# Minibinder variants against a Eubacteriales guanylate kinase

The binder covers a surface of Eubacteriales guanylate kinase formed by a short strand, its adjoining loop and neighbouring helices. Aromatic and small nonpolar side chains offer places to pack, while several arginines make one side positively charged. The 73-residue minibinder meets this surface mainly with its second and third helices and the loops flanking them.

Target sequence: MGRKGLLLVFSGPSGAGKGTICRALLNEIPSLRLSVSATTRPSRSGEIEGKHYFFLKRDVFKKMIEDGQLLEWAEVYGNYYGTPLQYVQKTLAGGNDIILEIDIQGALQVKEKFPEAVLIFIVPPSKSDLKLRLLSRGADAEGEVARRLACVASEMNFAWRYDYIIINDVIDRAVSNAAAIIRAEKSKPGYLEDFLRNFSDEKTSDR

Starting binder sequence: MPFTKELLREFFREQGIESPGYVSVFAEALASAGSEEEERLIFVELIISYLRMPEEDAERLWRAALEYRRRAQ

Computed backbone of the complex, before any changes:
Amino acid sequence: MGRKGLLLVFSGPSGAGKGTICRALLNEIPSLRLSVSATTRPSRSGEIEGKHYFFLKRDVFKKMIEDGQLLEWAEVYGNYYGTPLQYVQKTLAGGNDIILEIDIQGALQVKEKFPEAVLIFIVPPSKSDLKLRLLSRGADAEGEVARRLACVASEMNFAWRYDYIIINDVIDRAVSNAAAIIRAEKSKPGYLEDFLRNFSDEKTSDR
Amino acid sequence: MPFTKELLREFFREQGIESPGYVSVFAEALASAGSEEEERLIFVELIISYLRMPEEDAERLWRAALEYRRRAQ
């Protein structure tokens, strides 16, 4: 294997539709992989080990934190969540691209550890559009819409920390833009190092 | 007094919340708020969305954070 895969991180404000984009992208690109998160919370009915999560014991997860075996992690209500490093590294070394679908704090942790990671920020086209999406999904708690709009506005400032922004106005266009980013990243000289070396070493026939 | 990274770090540890990234994200997001009410809206939604807490627990956590900040002054 002469070529590493891309580490792709999808983040963005809640309600921006990043999960839908990620699923569509995985359906369109058979070689693309999704990272499965690890957690210490117990599995719920219908969840499958290795598909939805890796369900770990607390001591195991804490050891992974100490040994630096997580790309990103957090503890919430006494349960740990995170992205196991080994599977990501193995997937990349095998030449496959991998998606991490994680929040902003996780994305920033990953970029710090892996500067070559490609961070993609998924955003709604406007506050008005987000409001309509929230209302159409039955957001009916008093103040929920106000909280979500204020939070999204504050989260937009983090877009400047990302490598790309995708405006999710039409799902097919957003997916096409994500695929284009992948193609562009694979055109960088570092990704084509074997090609450049082989070109230099090629022997032409006499004459 | 803003919700600084140092204040949030100590508060989150007291609440059993530990992450290399949450302190920084919360502090930066809250710095954009123009009022205490806007701080509350942002804080509560970040807790609900990132830490997956029920709304009533997030509001309780907001009140605790506000009190913690007031005592730190």

Every binding verdict here rests on a computed assessment of a predicted structure, and nothing is measured. Each candidate carries binder mutations made in the parent sequence, meaning the best design so far.

## 1. P20V

P20V comes out far behind in the prediction. Binder P20 sits at the start of helix 2 against target W73 and Q109, and the valine variant has no reliable placement on the target. Proline probably helps both by fixing the backbone and by resting its ring against the tryptophan.

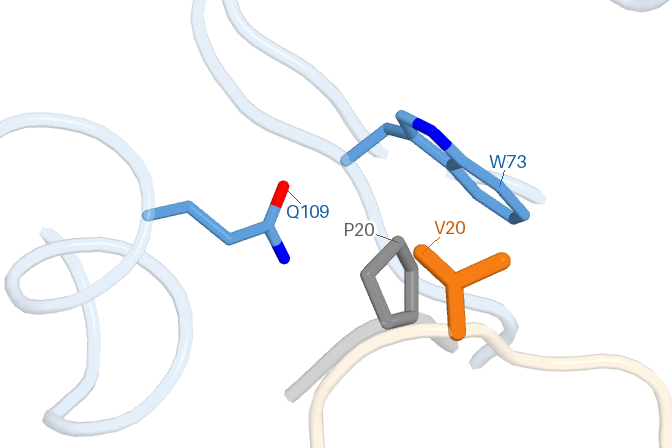
P20V beside target W73 and Q109, with the old side chain in gray, the new one in orange and target residues in blue. Each close-up shows one of several predicted models, with close polar atoms joined by dashes; the discussion ignores those that don't recur across predictions.

## 2. R52P

Predicted binding is far weaker with R52P. Binder R52, in the loop after helix 3, only grazes target Y81, yet the variant fails to dock convincingly. So slight a contact does not explain the loss; proline may distort the loop.

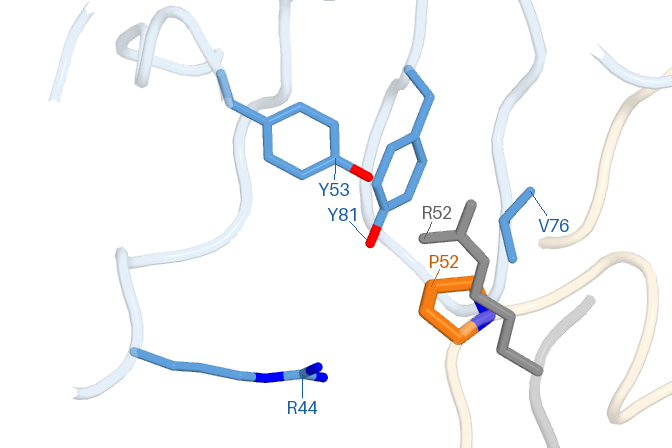
R52P with target R44, Y53, V76 and Y81.

## 3. Y22F/E55F

Y22F/E55F ranks better and becomes the parent sequence. In binder helix 2, F22 keeps the tyrosine's packing against target A74 and Q105. In helix 4, position 55 trades a salt bridge with target R147 for packing against the same residue, a plausible exchange because arginine can lie against an aromatic ring. Neither mutation can be credited alone.

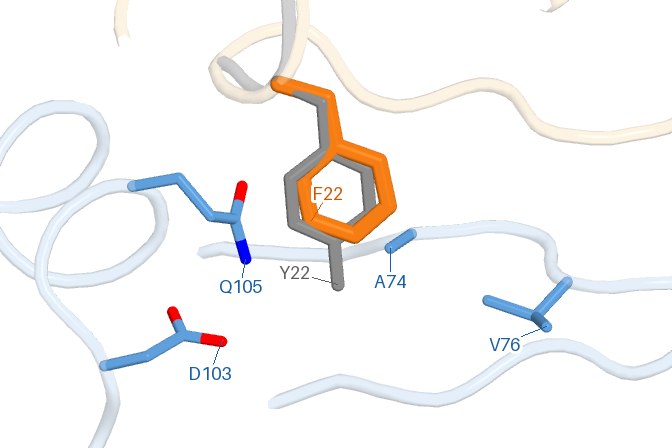
Y22F with target A74, V76, D103 and Q105.

## 4. S19R/V44K

S19R/V44K is expected to be a much weaker binder, and its position on the target is uncertain. Binder loop residue S19 touches target A74 and hydrogen-bonds to Q105, Q109 and the W73 backbone, while V44 in helix 3 leans on target R147. Arginine may crowd the serine's niche, and lysine may be repelled by R147, but these effects cannot be separated.

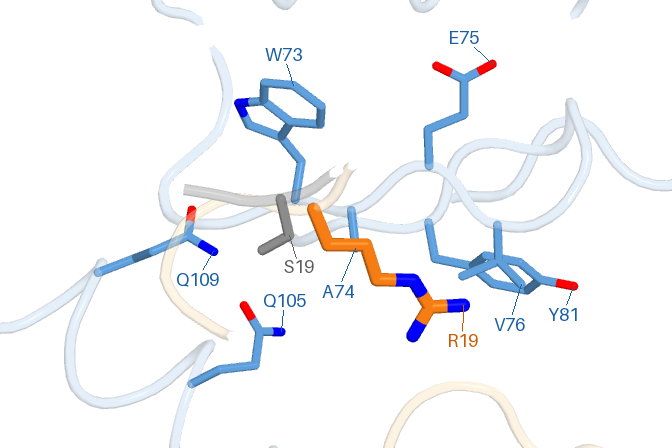
S19R laid onto the parent's pose, with target residues including W73, A74, Q105 and Q109.

## 5. V25N

With V25N, the candidate ranks far worse. V25 in binder helix 2 nestles against target I104, Q105 and F158, and asparagine yields no dependable complex. A polar amide likely fits poorly in this largely hydrophobic patch, where shedding its water would be costly.

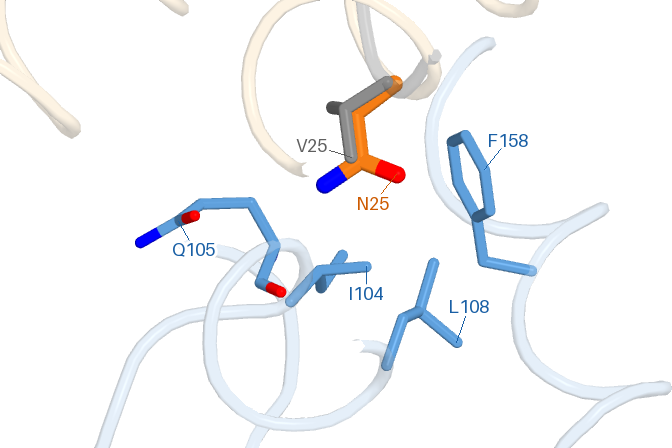
V25N laid onto the parent's pose, with target I104, Q105, L108 and F158.

## 6. F12L

F12L comes out ahead in the prediction and is carried forward. Neither side chain at this helix 1 position keeps a consistent contact with the target, but the interface shifts elsewhere. Binder E18 gains a backbone hydrogen bond to target E75, and target Y77 gains packing from binder P54 and a hydrogen bond from D57. Binder P20, F22 and L51 lose their packing against target Q109, Q105 and V76, respectively. The smaller side chain may act indirectly, changing how the binder's helices settle.

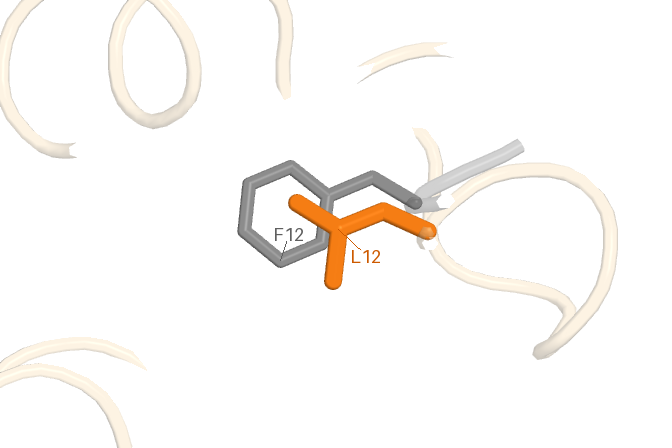
F12L, with no target residue near enough to be drawn.

## 7. F55L

Predicted binding is about the same with F55L, so the parent sequence stays. Binder F55 packs against target R147, whereas leucine only brushes it. Close packing here appears dispensable.

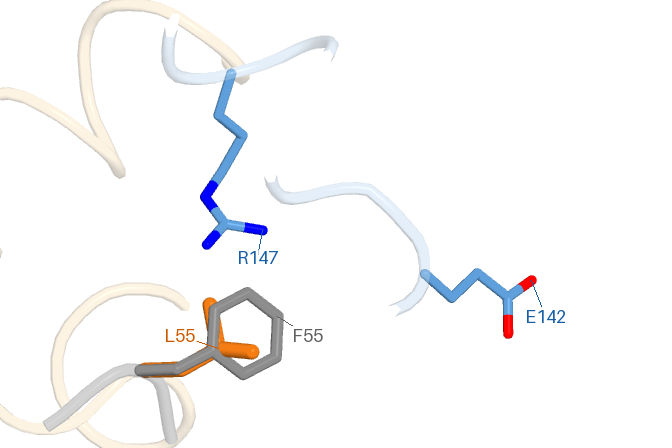
F55L with target E142 and R147.

## 8. Y50R/L51Y

The Y50R/L51Y candidate ranks far worse. In binder helix 3, Y50 lies against target D103 and Q105 and hydrogen-bonds to E155; arginine instead forms salt bridges with target E72 and D103. Binder L51 makes a main-chain hydrogen bond with the backbone of target Y77, which tyrosine exchanges for packing against A74 and V76. Nearby loop contacts also rearrange. The new salt bridges apparently cannot make up for the original fit, though either mutation could be responsible.

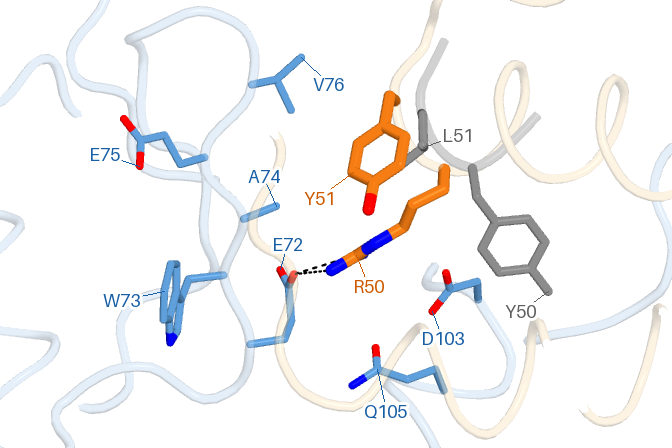
Y50R/L51Y with target residues including E72, A74, V76, D103 and Q105.

## 9. S32D/Y50V

S32D/Y50V falls far behind in the prediction, with no well-defined binding mode. Binder S32 in helix 2 scarcely reaches target S154, whereas Y50 engages target D103, Q105 and E155. Valine lacks the tyrosine's reach and hydroxyl, a plausible cause, but the new charge at position 32 may also contribute.

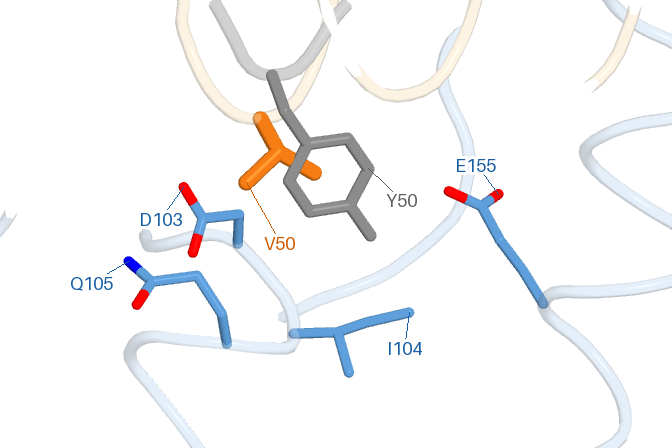
Y50V with target D103, I104, Q105 and E155.

## 10. L46M

L46M is expected to be a stronger binder and becomes the parent sequence. L46 in binder helix 3 packs against target C151, while methionine makes only glancing contact with it. The contacts do not explain this gain.

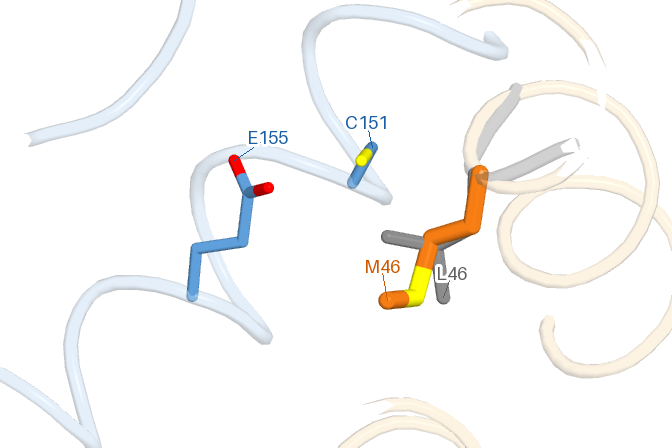
L46M with target C151 and E155.

## 11. E45D

E45D makes predicted binding far weaker. E45 in binder helix 3 packs against target R147, R148 and C151 and forms salt bridges with both arginines. Aspartate retains the packing and the R148 bridge but loses the bridge to R147. Since the charge is unchanged, the likely problem is a side chain one carbon too short.

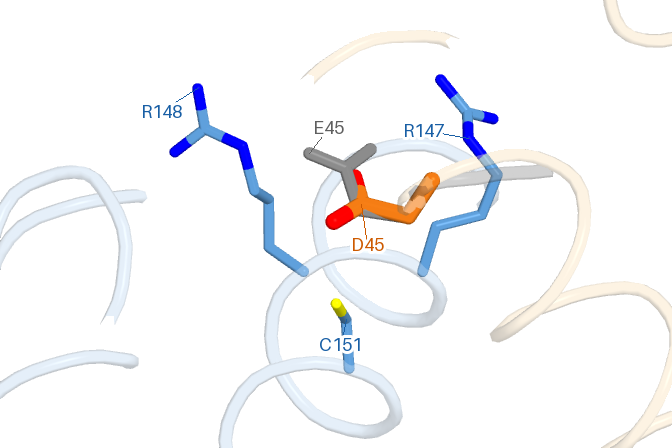
E45D with target R147, R148 and C151.

## 12. L41F/F55M

L41F/F55M ranks much worse than the parent sequence. Position 41 in binder helix 3 contacts target A146, R147 and A150 with either side chain. At position 55, methionine keeps the contact with target R147 but loses that with E142. A bulky ring may sit badly against the target helix, and the earlier tolerance of F55L points that way, but neither mutation is isolated.

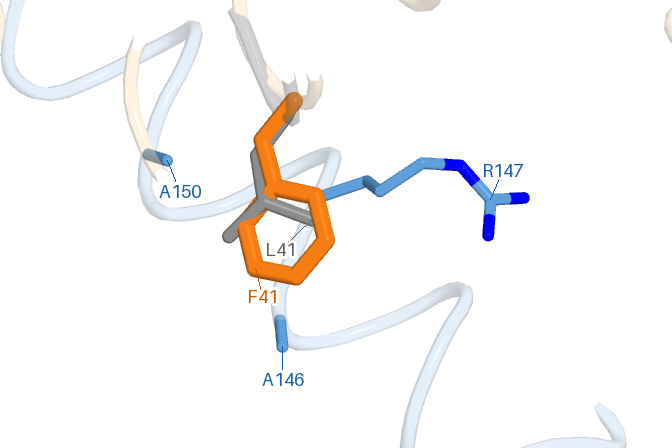
L41F with target A146, R147 and A150.

## 13. L51F

L51F comes out behind in the prediction. Phenylalanine packs against target V76, but the backbone hydrogen bond from position 51 to target Y77 disappears, and binder G16 pairs with that backbone instead. Binder S19 loses its hydrogen bond to the target E75 backbone, and R52 loses its packing against target V76. As with tyrosine in candidate 8, a ring here seems to disturb how the binder meets the strand.

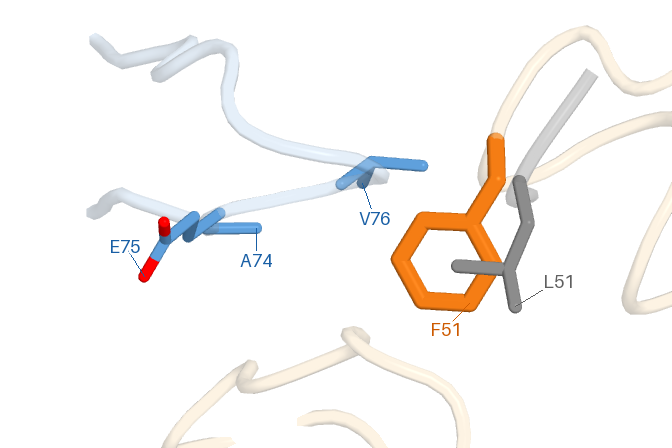
L51F with target A74, E75 and V76.

## 14. S32Q

S32Q ranks about level with the parent sequence and is not kept. Binder S32 lies just at the edge of target S154 and N157, while the longer glutamine packs against S154 and hydrogen-bonds to N157. These contacts may only repay the cost of ordering a flexible side chain and displacing water.

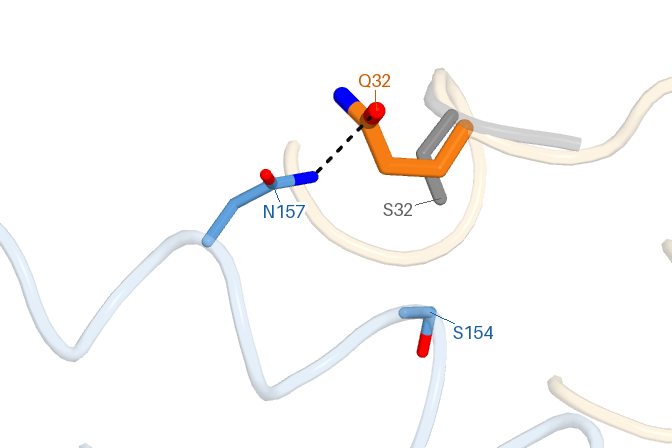
S32Q with target S154 and N157.

## 15. Y50R/L51D

For Y50R/L51D, predicted binding is much weaker. No trustworthy arrangement replaces the one in which binder Y50 meets target D103, Q105 and E155 and binder L51 bonds to target Y77. The shared Y50R suggests a common cause with candidate 8, although a charged aspartate at position 51 could be harmful in itself.

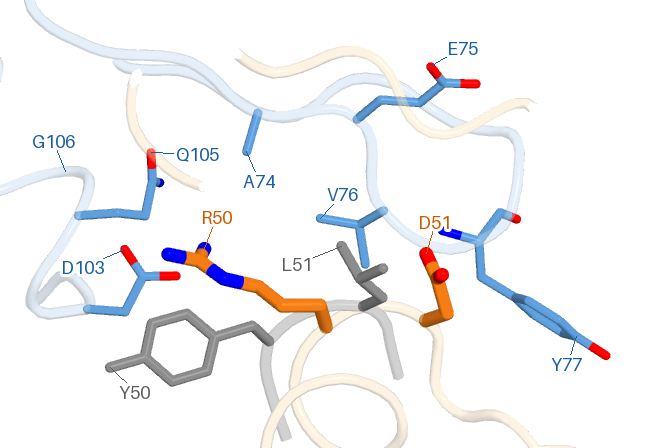
Y50R/L51D laid onto the parent's pose, with target residues including V76, Y77, D103 and Q105.

## 16. F55L

F55L, now in a parent sequence containing M46, again leaves predicted binding essentially unchanged and is not adopted. Binder F55 here rests against target E142 as well as R147, while leucine only skims R147. This supports the idea that the ring is not essential.

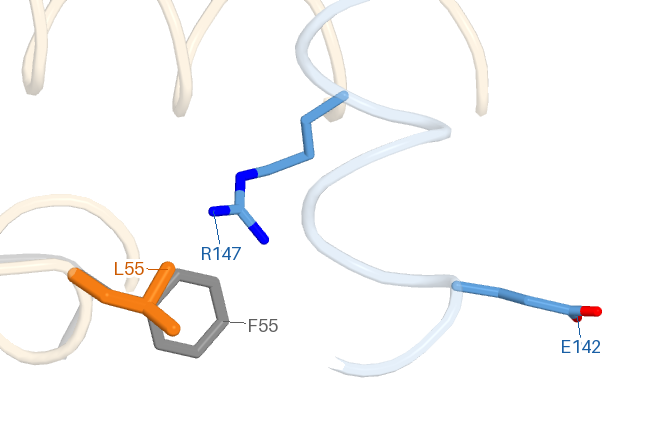
F55L beside target E142 and R147.

## The best-ranked design and what the target wants

Candidate 10, which carries F12L/Y22F/L46M/E55F, is the best overall. It ranks far better than the start, and its interface is predicted with confidence.

Final binder sequence: MPFTKELLREFLREQGIESPGFVSVFAEALASAGSEEEERLIFVEMIISYLRMPFEDAERLWRAALEYRRRAQ

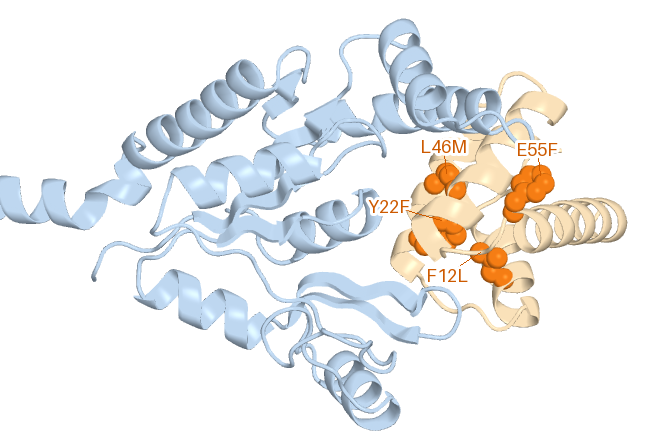
The final complex, with the target in pale blue, the binder in pale orange and side chains that differ from the start as orange spheres.

The predictions most clearly favor a binder with proline at 20 against target W73, a nonpolar valine at 25 against target I104 and F158, and glutamate at 45, long enough to bridge target R147 and R148. At 51 they prefer leucine to an aromatic ring, preserving the backbone bond to target Y77. Paired mutations suggest, less firmly, keeping tyrosine at 50 to reach target E155, a small hydrogen-bonding serine at 19, and aliphatic side chains at 41 and 44 beside target R147.

The predictions also favor binder L12 and M46, for reasons that direct contacts leave unclear, and F22 with F55 as a pair. Leucine at 55 and glutamine at 32 are tolerated without benefit. Changes to avoid are proline at 52, a polar residue at 25, a shorter acid at 45 and, probably, added bulk or positive charge at 19, 41 and 44.